Scientist: A phenylalanine in a loop, beside a helix bearing isoleucines and glutamates, marks this site on a DinB superfamily protein from the Bacteroidota/Chlorobiota group.

The target sequence is: MMLAAILKIIERDIDKLSFEIEQFHKEENLWVTKGGITNSSGNLCMHLIGNLKTYIGKNIGQFPYQRDREFEFTCRNIPKSKLLEEIQETKQIIIISLSNMDPDILDQPYIEDVLGFEMTNTYFLIHLTTHLSYHLGQINYLRRMLEIN

The starting minibinder, 83 residues long, is: GKSANELVKEIKEEFKDLPKVQVKLASFVHEAAQKDKEFVKEFVKEVKKKKVKSVEDALKVVEELVKKNPKYKKFYKLLKKYS

This is the structural model for those sequences.
Amino acid sequence: MMLAAILKIIERDIDKLSFEIEQFHKEENLWVTKGGITNSSGNLCMHLIGNLKTYIGKNIGQFPYQRDREFEFTCRNIPKSKLLEEIQETKQIIIISLSNMDPDILDQPYIEDVLGFEMTNTYFLIHLTTHLSYHLGQINYLRRMLEIN
Amino acid sequence: GKSANELVKEIKEEFKDLPKVQVKLASFVHEAAQKDKEFVKEFVKEVKKKKVKSVEDALKVVEELVKKNPKYKKFYKLLKKYS
């Protein structure tokens, strides 16, 4: 029950990520920052892909993945079509990983102390949903500010 | 027999060195097992036996299975969706 709800929320929000990236009609705006904003929408998208492929895909679903977190924040000018392809691949990985997860381990420790303390699989999966939503909000506002017209 | 989850695990292990093929075939097996686990058991067996290395080769396996059992024709379209 809890796992199914988490999967539905992540699935919904991955689809929202695809929608937000698709709505960048000027592709260069994916890589633009303004004022005190430190990360572009393209970098936040790459970060979400790397985050989800690592902490759900690799660590739960056993899909091999070599994360390069530095590249997530330093890359530039990745084509929009490539970002959309990567989002769709991430969605497939998440669906399989969480659908095959044994719900009886939800109360057990997650295999890595990512946040600097021991936490359950449930706690960390909920964290990942809020992390995805948080960056979606950042991408939405960057798009709306940059795509004026 | 084997559960849908066990069959997906077999595909993930078989294709652990071919990550793009792995994701596509695992997605296919996951969805196909919801419709016909017997088809998926035969598919996984043949994919391992023939040491399939591409989605195109997996499509050929599905074609052979359809020749033996025409009710499996829907699984050709399904795998094509992931190609």

How do they meet?

Colleague: Mainly through the binder's first two helices, which lie against target Phe63 and the helical stretch from Glu86 to Asn100. Every complex here is a computed model, so every outcome is a prediction rather than a measurement. Replacements are always in the binder, and each variant is built from and compared with the best design so far, the reference.

Scientist: Val8, in helix 1, grazes target Ile96 and Asn100. What does V8A do?

Colleague: It underperforms in silico, with no reliable placement on the target. The valine's extra bulk may help fill the edge of the interface.

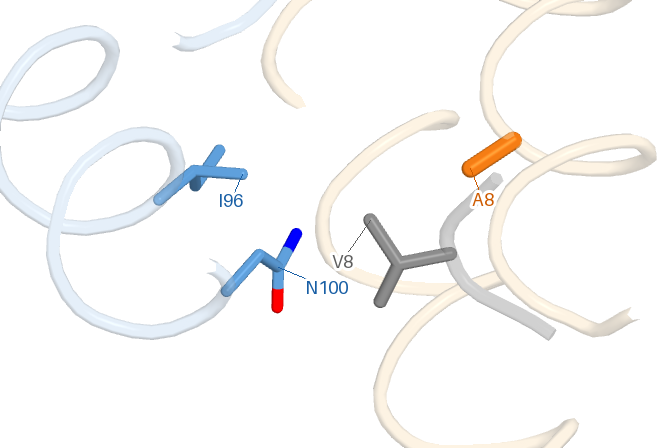
V8A near target Ile96 and Asn100, with the old side chain gray, the new one orange and target residues blue. Dashes in these pictures mark polar contacts in a single prediction; the text counts only contacts that most of the models share.

Scientist: And E56K, in helix 4, where the glutamate has no lasting target contact?

Colleague: The ranking is about level. The lysine finds no partner either, which probably explains why reversing the charge matters so little.

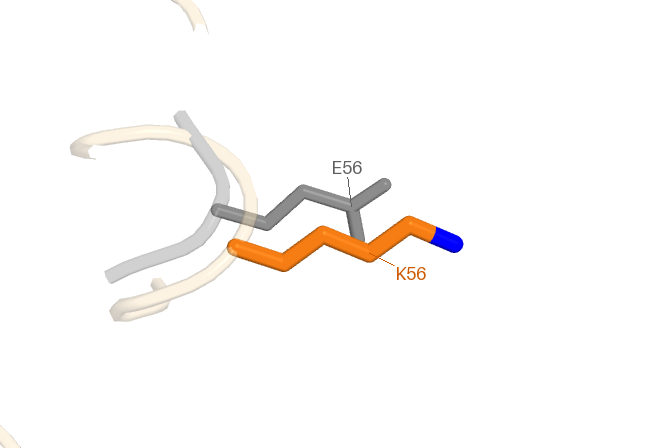
E56K, with no target residue close enough to draw.

Scientist: K16Q comes with Y82W. The loop lysine brushes target Pro64, and the helix 5 tyrosine rests on target Gln92.

Colleague: Predicted affinity is essentially unchanged. Both new residues keep the old contacts, so the larger ring seems to add little.

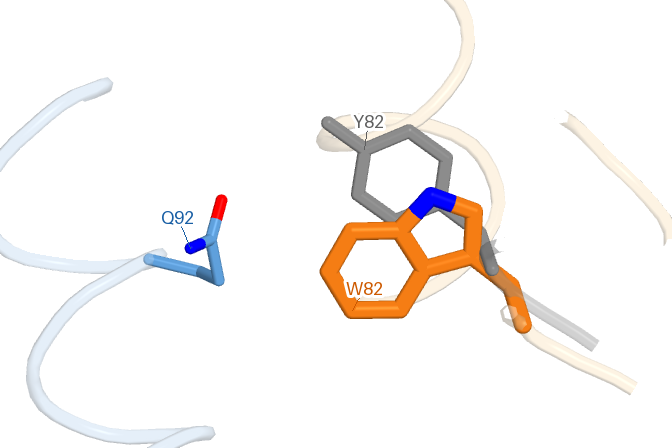
Y82W beside target Gln92.

Scientist: What about N5Y, K12E, Q22L and A26P? In helix 1, Asn5 meets target Asn100, while Lys12 lies against target Phe63 and hydrogen-bonds to the Gly61 backbone. In helix 2, Gln22 skims target Phe63 and Pro64, and Ala26 sits against Phe63.

Colleague: The variant ranks lower, and its binding geometry is uncertain. Proline could disrupt helix 2, but the four effects cannot be separated.

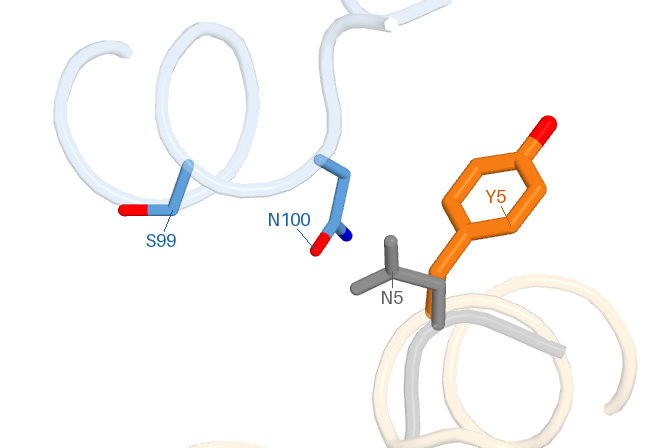
N5Y near target Ser99 and Asn100, with the variant laid onto the reference pose.

Scientist: Val23, in helix 2, nestles among target Phe63, Glu89 and Ile93. How does V23S fare?

Colleague: Predicted affinity falls, and no convincing complex emerges. A small polar serine probably covers the ring and the isoleucine less well than valine's methyl groups do.

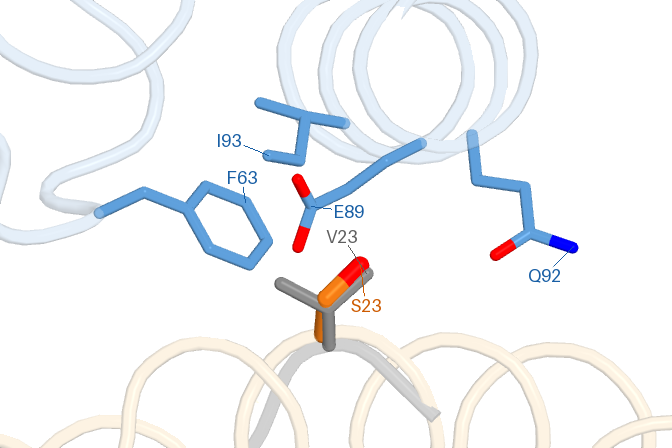
V23S among target Phe63, Glu89, Gln92 and Ile93.

Scientist: K20E changes a helix 2 lysine that forms salt bridges with target Glu86 and Glu89 but also lies near target Lys82.

Colleague: The calculation disfavors it and cannot place the binder with confidence. Repulsion from the glutamates likely outweighs any attraction to Lys82.

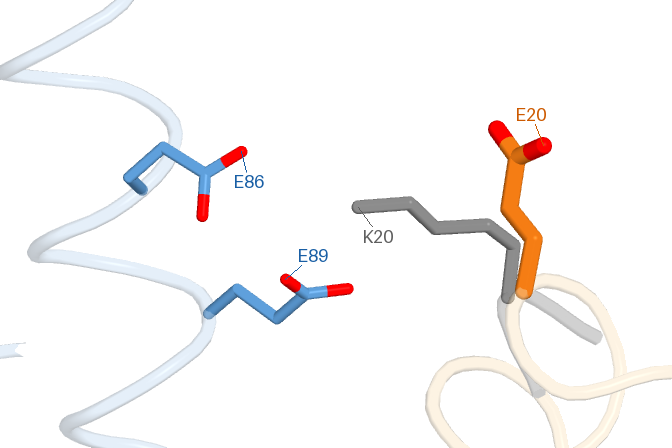
K20E beside target Glu86 and Glu89.

Scientist: Suppose K20E joins K12E, A26V and Y82L. Besides those salt bridges, the old residues contact target Gly61, Phe63 and Gln92.

Colleague: That underperforms in silico too, without a dependable pose. K20E could account for it alone, so this says little about the others.

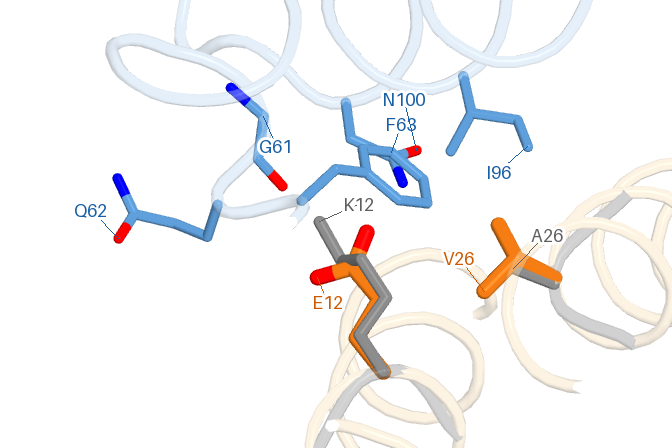
K12E and A26V near target Gly61, Phe63 and Ile96, overlaid on the reference pose.

Scientist: What of N5D, K16R, A26Q and Y82H, where the original residues touch target Asn100, Pro64, Phe63 and Gln92, respectively?

Colleague: It ranks lower, and the docking is unresolved. Glutamine may crowd the target ring where alanine fits, though any of the four could contribute.

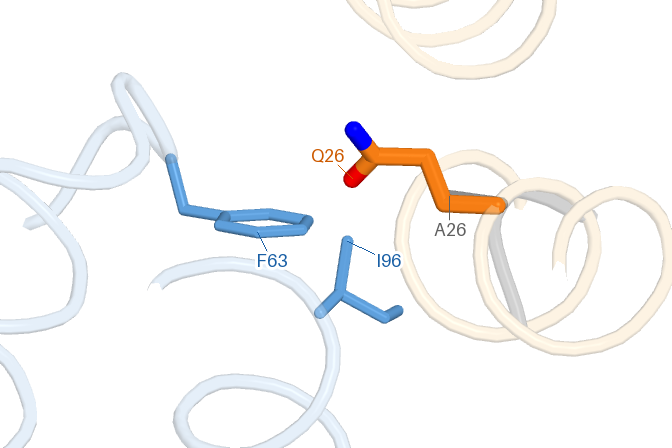
A26Q near target Phe63 and Ile96, overlaid on the reference pose.

Scientist: His30, in helix 2, leans on target Ile96. What happens with H30D?

Colleague: Predicted affinity falls, with no trustworthy arrangement of the chains. Partly burying a charge beside isoleucine may be costly, since aspartate must give up surrounding water.

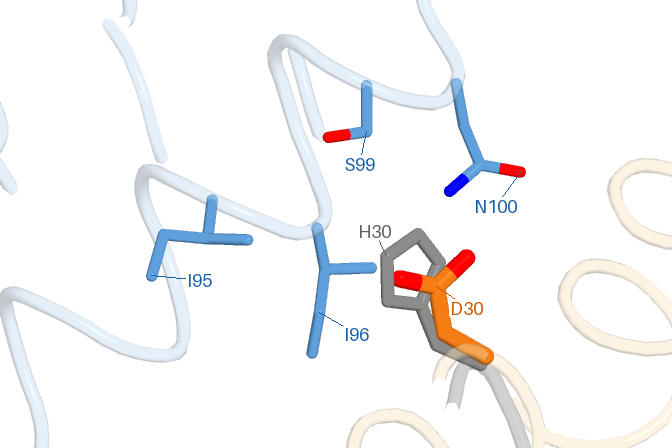
H30D near target Ile95, Ile96, Ser99 and Asn100.

Scientist: Ser27, on the same helix, only just reaches target Gln92 and Ile96. And S27A?

Colleague: It ranks about even. Alanine settles against Gln92, but that contact is apparently too modest to matter.

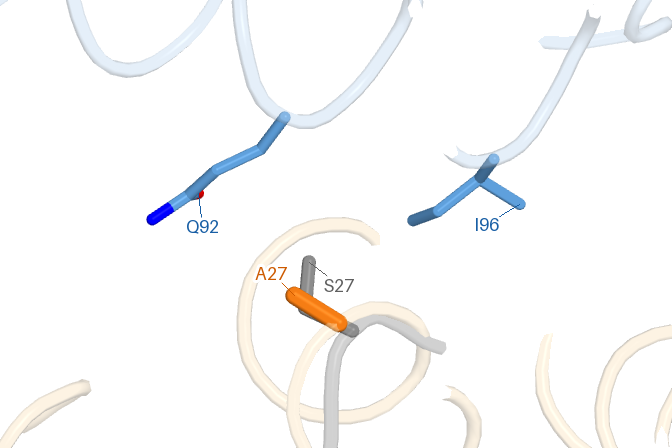
S27A beside target Gln92 and Ile96.

Scientist: What if S27A is paired with K16R, at the loop position brushing target Pro64?

Colleague: Again the calculation has no clear preference. Ala27 meets target Gln92, and Arg16 seems as peripheral as the lysine. Neither is carried forward.

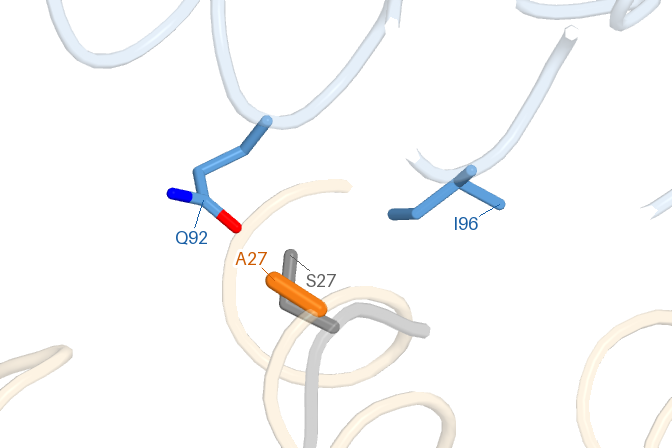
S27A in the paired variant, beside target Gln92 and Ile96.

Scientist: N5S shortens the side chain resting on target Asn100. Where does that rank?

Colleague: Alongside the reference, which is still the starting design. Serine scarcely reaches Asn100, while binder Ser27 gains a hydrogen bond to target Gln92. The changes may offset each other.

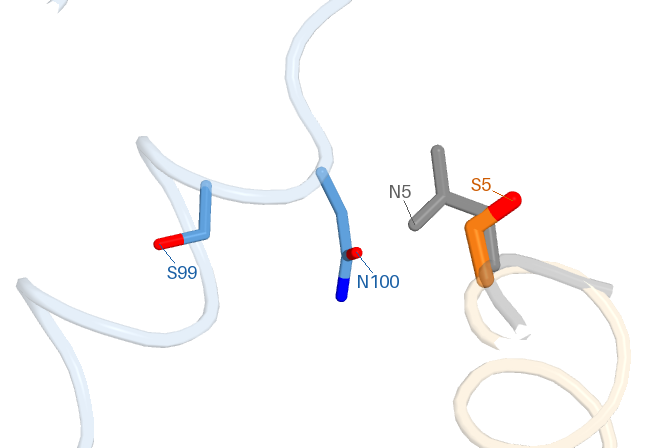
N5S near target Ser99 and Asn100.

Scientist: Consider K12W with F75L. Lys12 contacts target Phe63 and the Gly61 backbone, while Phe75, in helix 5, has no regular target partner.

Colleague: This outperforms in silico and becomes the reference. Trp12 keeps the backbone hydrogen bond and spans target Phe63 and Ile96. Binder Val8, Lys9 and Pro19 now rest on target Ile96, Asn100 and Phe63, respectively, while binder Asn5 loosens from Asn100. The broad indole plausibly covers the hydrophobic patch better. Leu75 stays off the interface, but an effect through the fold is not excluded.

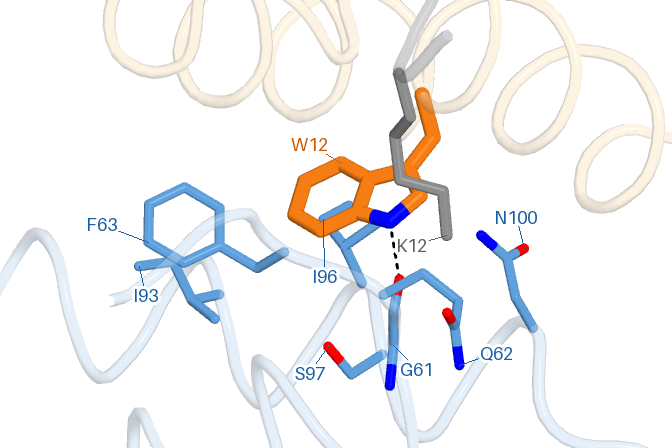
K12W among target Gly61, Phe63, Ile93 and Ile96.

Scientist: From there, K9Y and H30K replace the residues against target Asn100 and Ile96. What follows?

Colleague: Predicted affinity falls sharply, and the model settles on no clear pose. As with H30D, a charge beside Ile96 may be unwelcome, although the tyrosine could also be responsible.

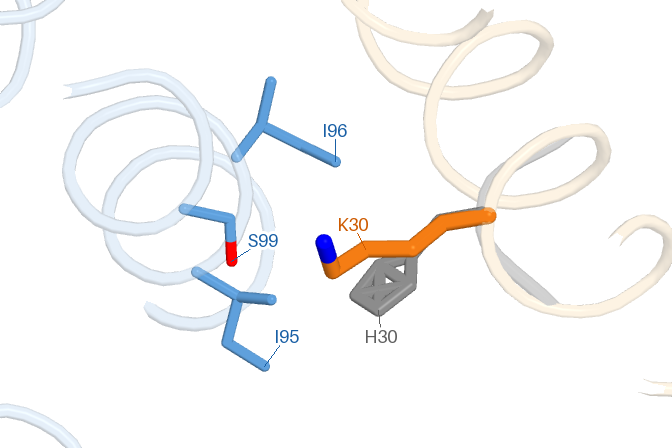
H30K near target Ile95, Ile96 and Ser99, overlaid on the reference pose.

Scientist: How about N5D, V8I, K16I and P19S? Asn5 grazes target Ser99 and Asn100, Val8 meets target Ile96, and Lys16 skims target Pro64. Pro19, in helix 2, lies against target Phe63 and Pro64.

Colleague: The variant ranks far lower and lacks a credible placement. Altered packing at positions 8 and 19 is one possibility, but the contacts do not identify a cause.

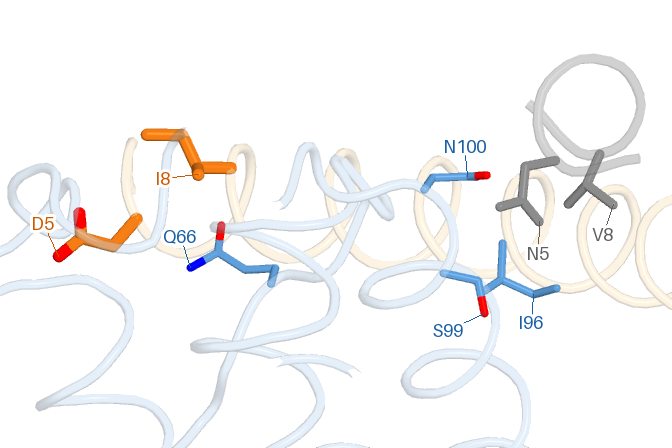
V8I and N5D near target Ile96, Ser99 and Asn100, overlaid on the reference pose.

Scientist: Take V8K, K9P, Q22R and V23M. Val8 and Lys9 meet target Ile96 and Asn100, Gln22 brushes target Phe63 and Pro64, and Val23 sits against target Phe63 and Ile93.

Colleague: The calculation strongly disfavors it, leaving the interface undefined. Proline may distort helix 1, lysine brings charge to a hydrophobic contact, and methionine may not fit. None of these is isolated.

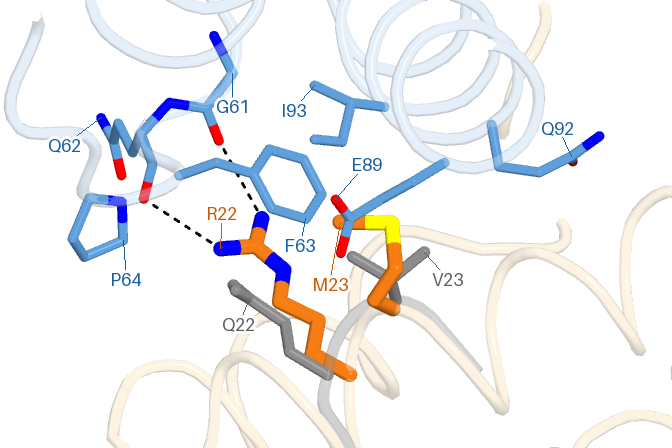
V23M and Q22R near target Phe63, Pro64, Glu89 and Ile93.

Scientist: What about A4K, N5K, W12I and H30N? Ala4, in helix 1, has no stable target contact, and Asn5 grazes target Ser99 and Asn100. Trp12 engages target Gly61, Phe63 and Ile96, and His30 also meets that isoleucine.

Colleague: Predicted affinity rises, and all four enter the reference. Asn30 stays against target Ile96 and adds hydrogen bonds to Ser99 and Asn100. Lys4 lightly touches those two, and Lys5 rests on target Asn100. Ile12 retains only target Phe63.

Elsewhere, binder Gln22 closes onto target Phe63, and binder Lys20 pairs with target Glu86, near the like charge of Lys82. Binder Val8, Lys9 and Pro19 lose the packing they had gained. The neutral amide's hydrogen bonds are a plausible source of the improvement, but the credit belongs to the group.

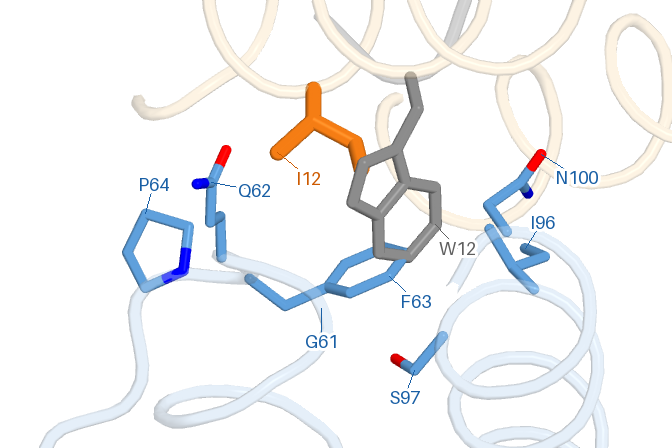
W12I near target Gly61, Phe63, Pro64 and Ile96.

Scientist: Ser54 sits in a binder loop with no persistent target contact. What does S54T do?

Colleague: Predicted affinity holds about steady, and the reference stays. Threonine also remains clear of the target, so its extra methyl presumably has nothing there to act on.

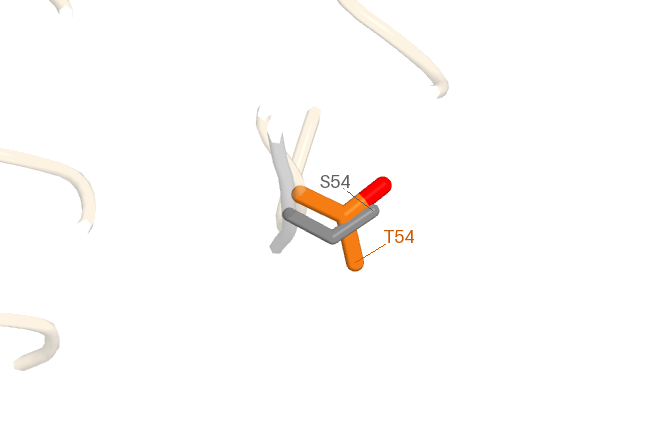
S54T, with no target residue near enough to show.

Scientist: And P19R? In this reference, the helix 2 proline has no consistent target partner.

Colleague: It ranks higher and is kept. Arg19 hydrogen-bonds to the backbone of target Pro64 and lies along target Glu89. Binder Lys20 trades its salt bridges with target Glu86 and Glu89 for one with Glu85. Arginine's reach probably lets it link the target's loop and helix, with a charge suited to the acidic surroundings.

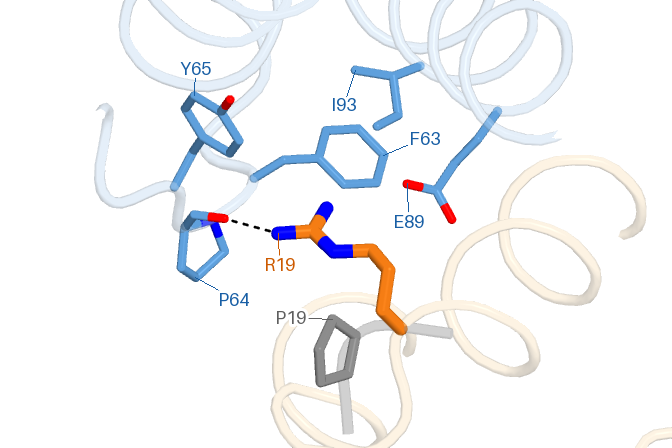
P19R among target Phe63, Pro64, Tyr65, Glu89 and Ile93.

Scientist: Which design is best overall?

Colleague: That one, which ranks far higher than the start and has a confidently predicted interface. Relative to the starting design, it carries A4K, N5K, K12I, P19R, H30N and F75L.

Its sequence is: GKSKKELVKEIIEEFKDLRKVQVKLASFVNEAAQKDKEFVKEFVKEVKKKKVKSVEDALKVVEELVKKNPKYKKLYKLLKKYS

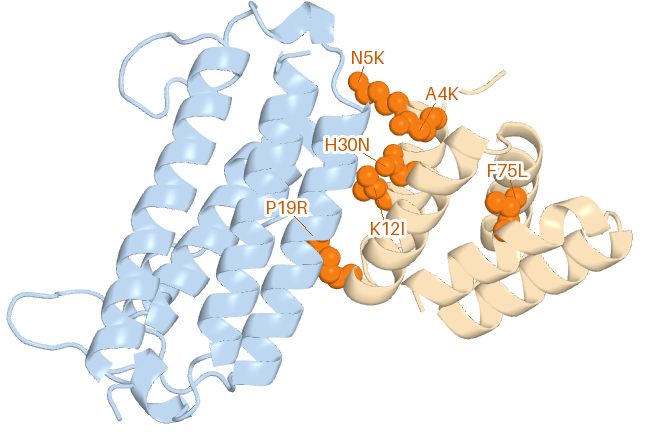
The final complex, with the target pale blue, the binder pale orange and side chains that differ from the start as orange spheres.

Scientist: So what does this target want from a binder?

Colleague: The predictions favor a hydrophobic center with polar contacts on either side. In the center, binder Ile12 and Gln22 cover target Phe63, and a compact nonpolar Val23 meets target Ile93 and Glu89. On the acidic side, they favor long, positive side chains at binder positions 19 and 20, with P19R the only improvement traced to a single replacement. On the other side, a neutral hydrogen-bonding residue at position 30 appears to suit target Ile96, Ser99 and Asn100, with binder Lys5 alongside, although the support for positions 5, 12 and 30 comes from a combined variant.

The calculation disfavors acids at positions 20 and 30, serine at 23 and alanine at 8. More tentatively, since these appear only in combinations, it argues against glutamate at 12, lysine at 30, larger residues at 26 and new prolines within the two contacting helices.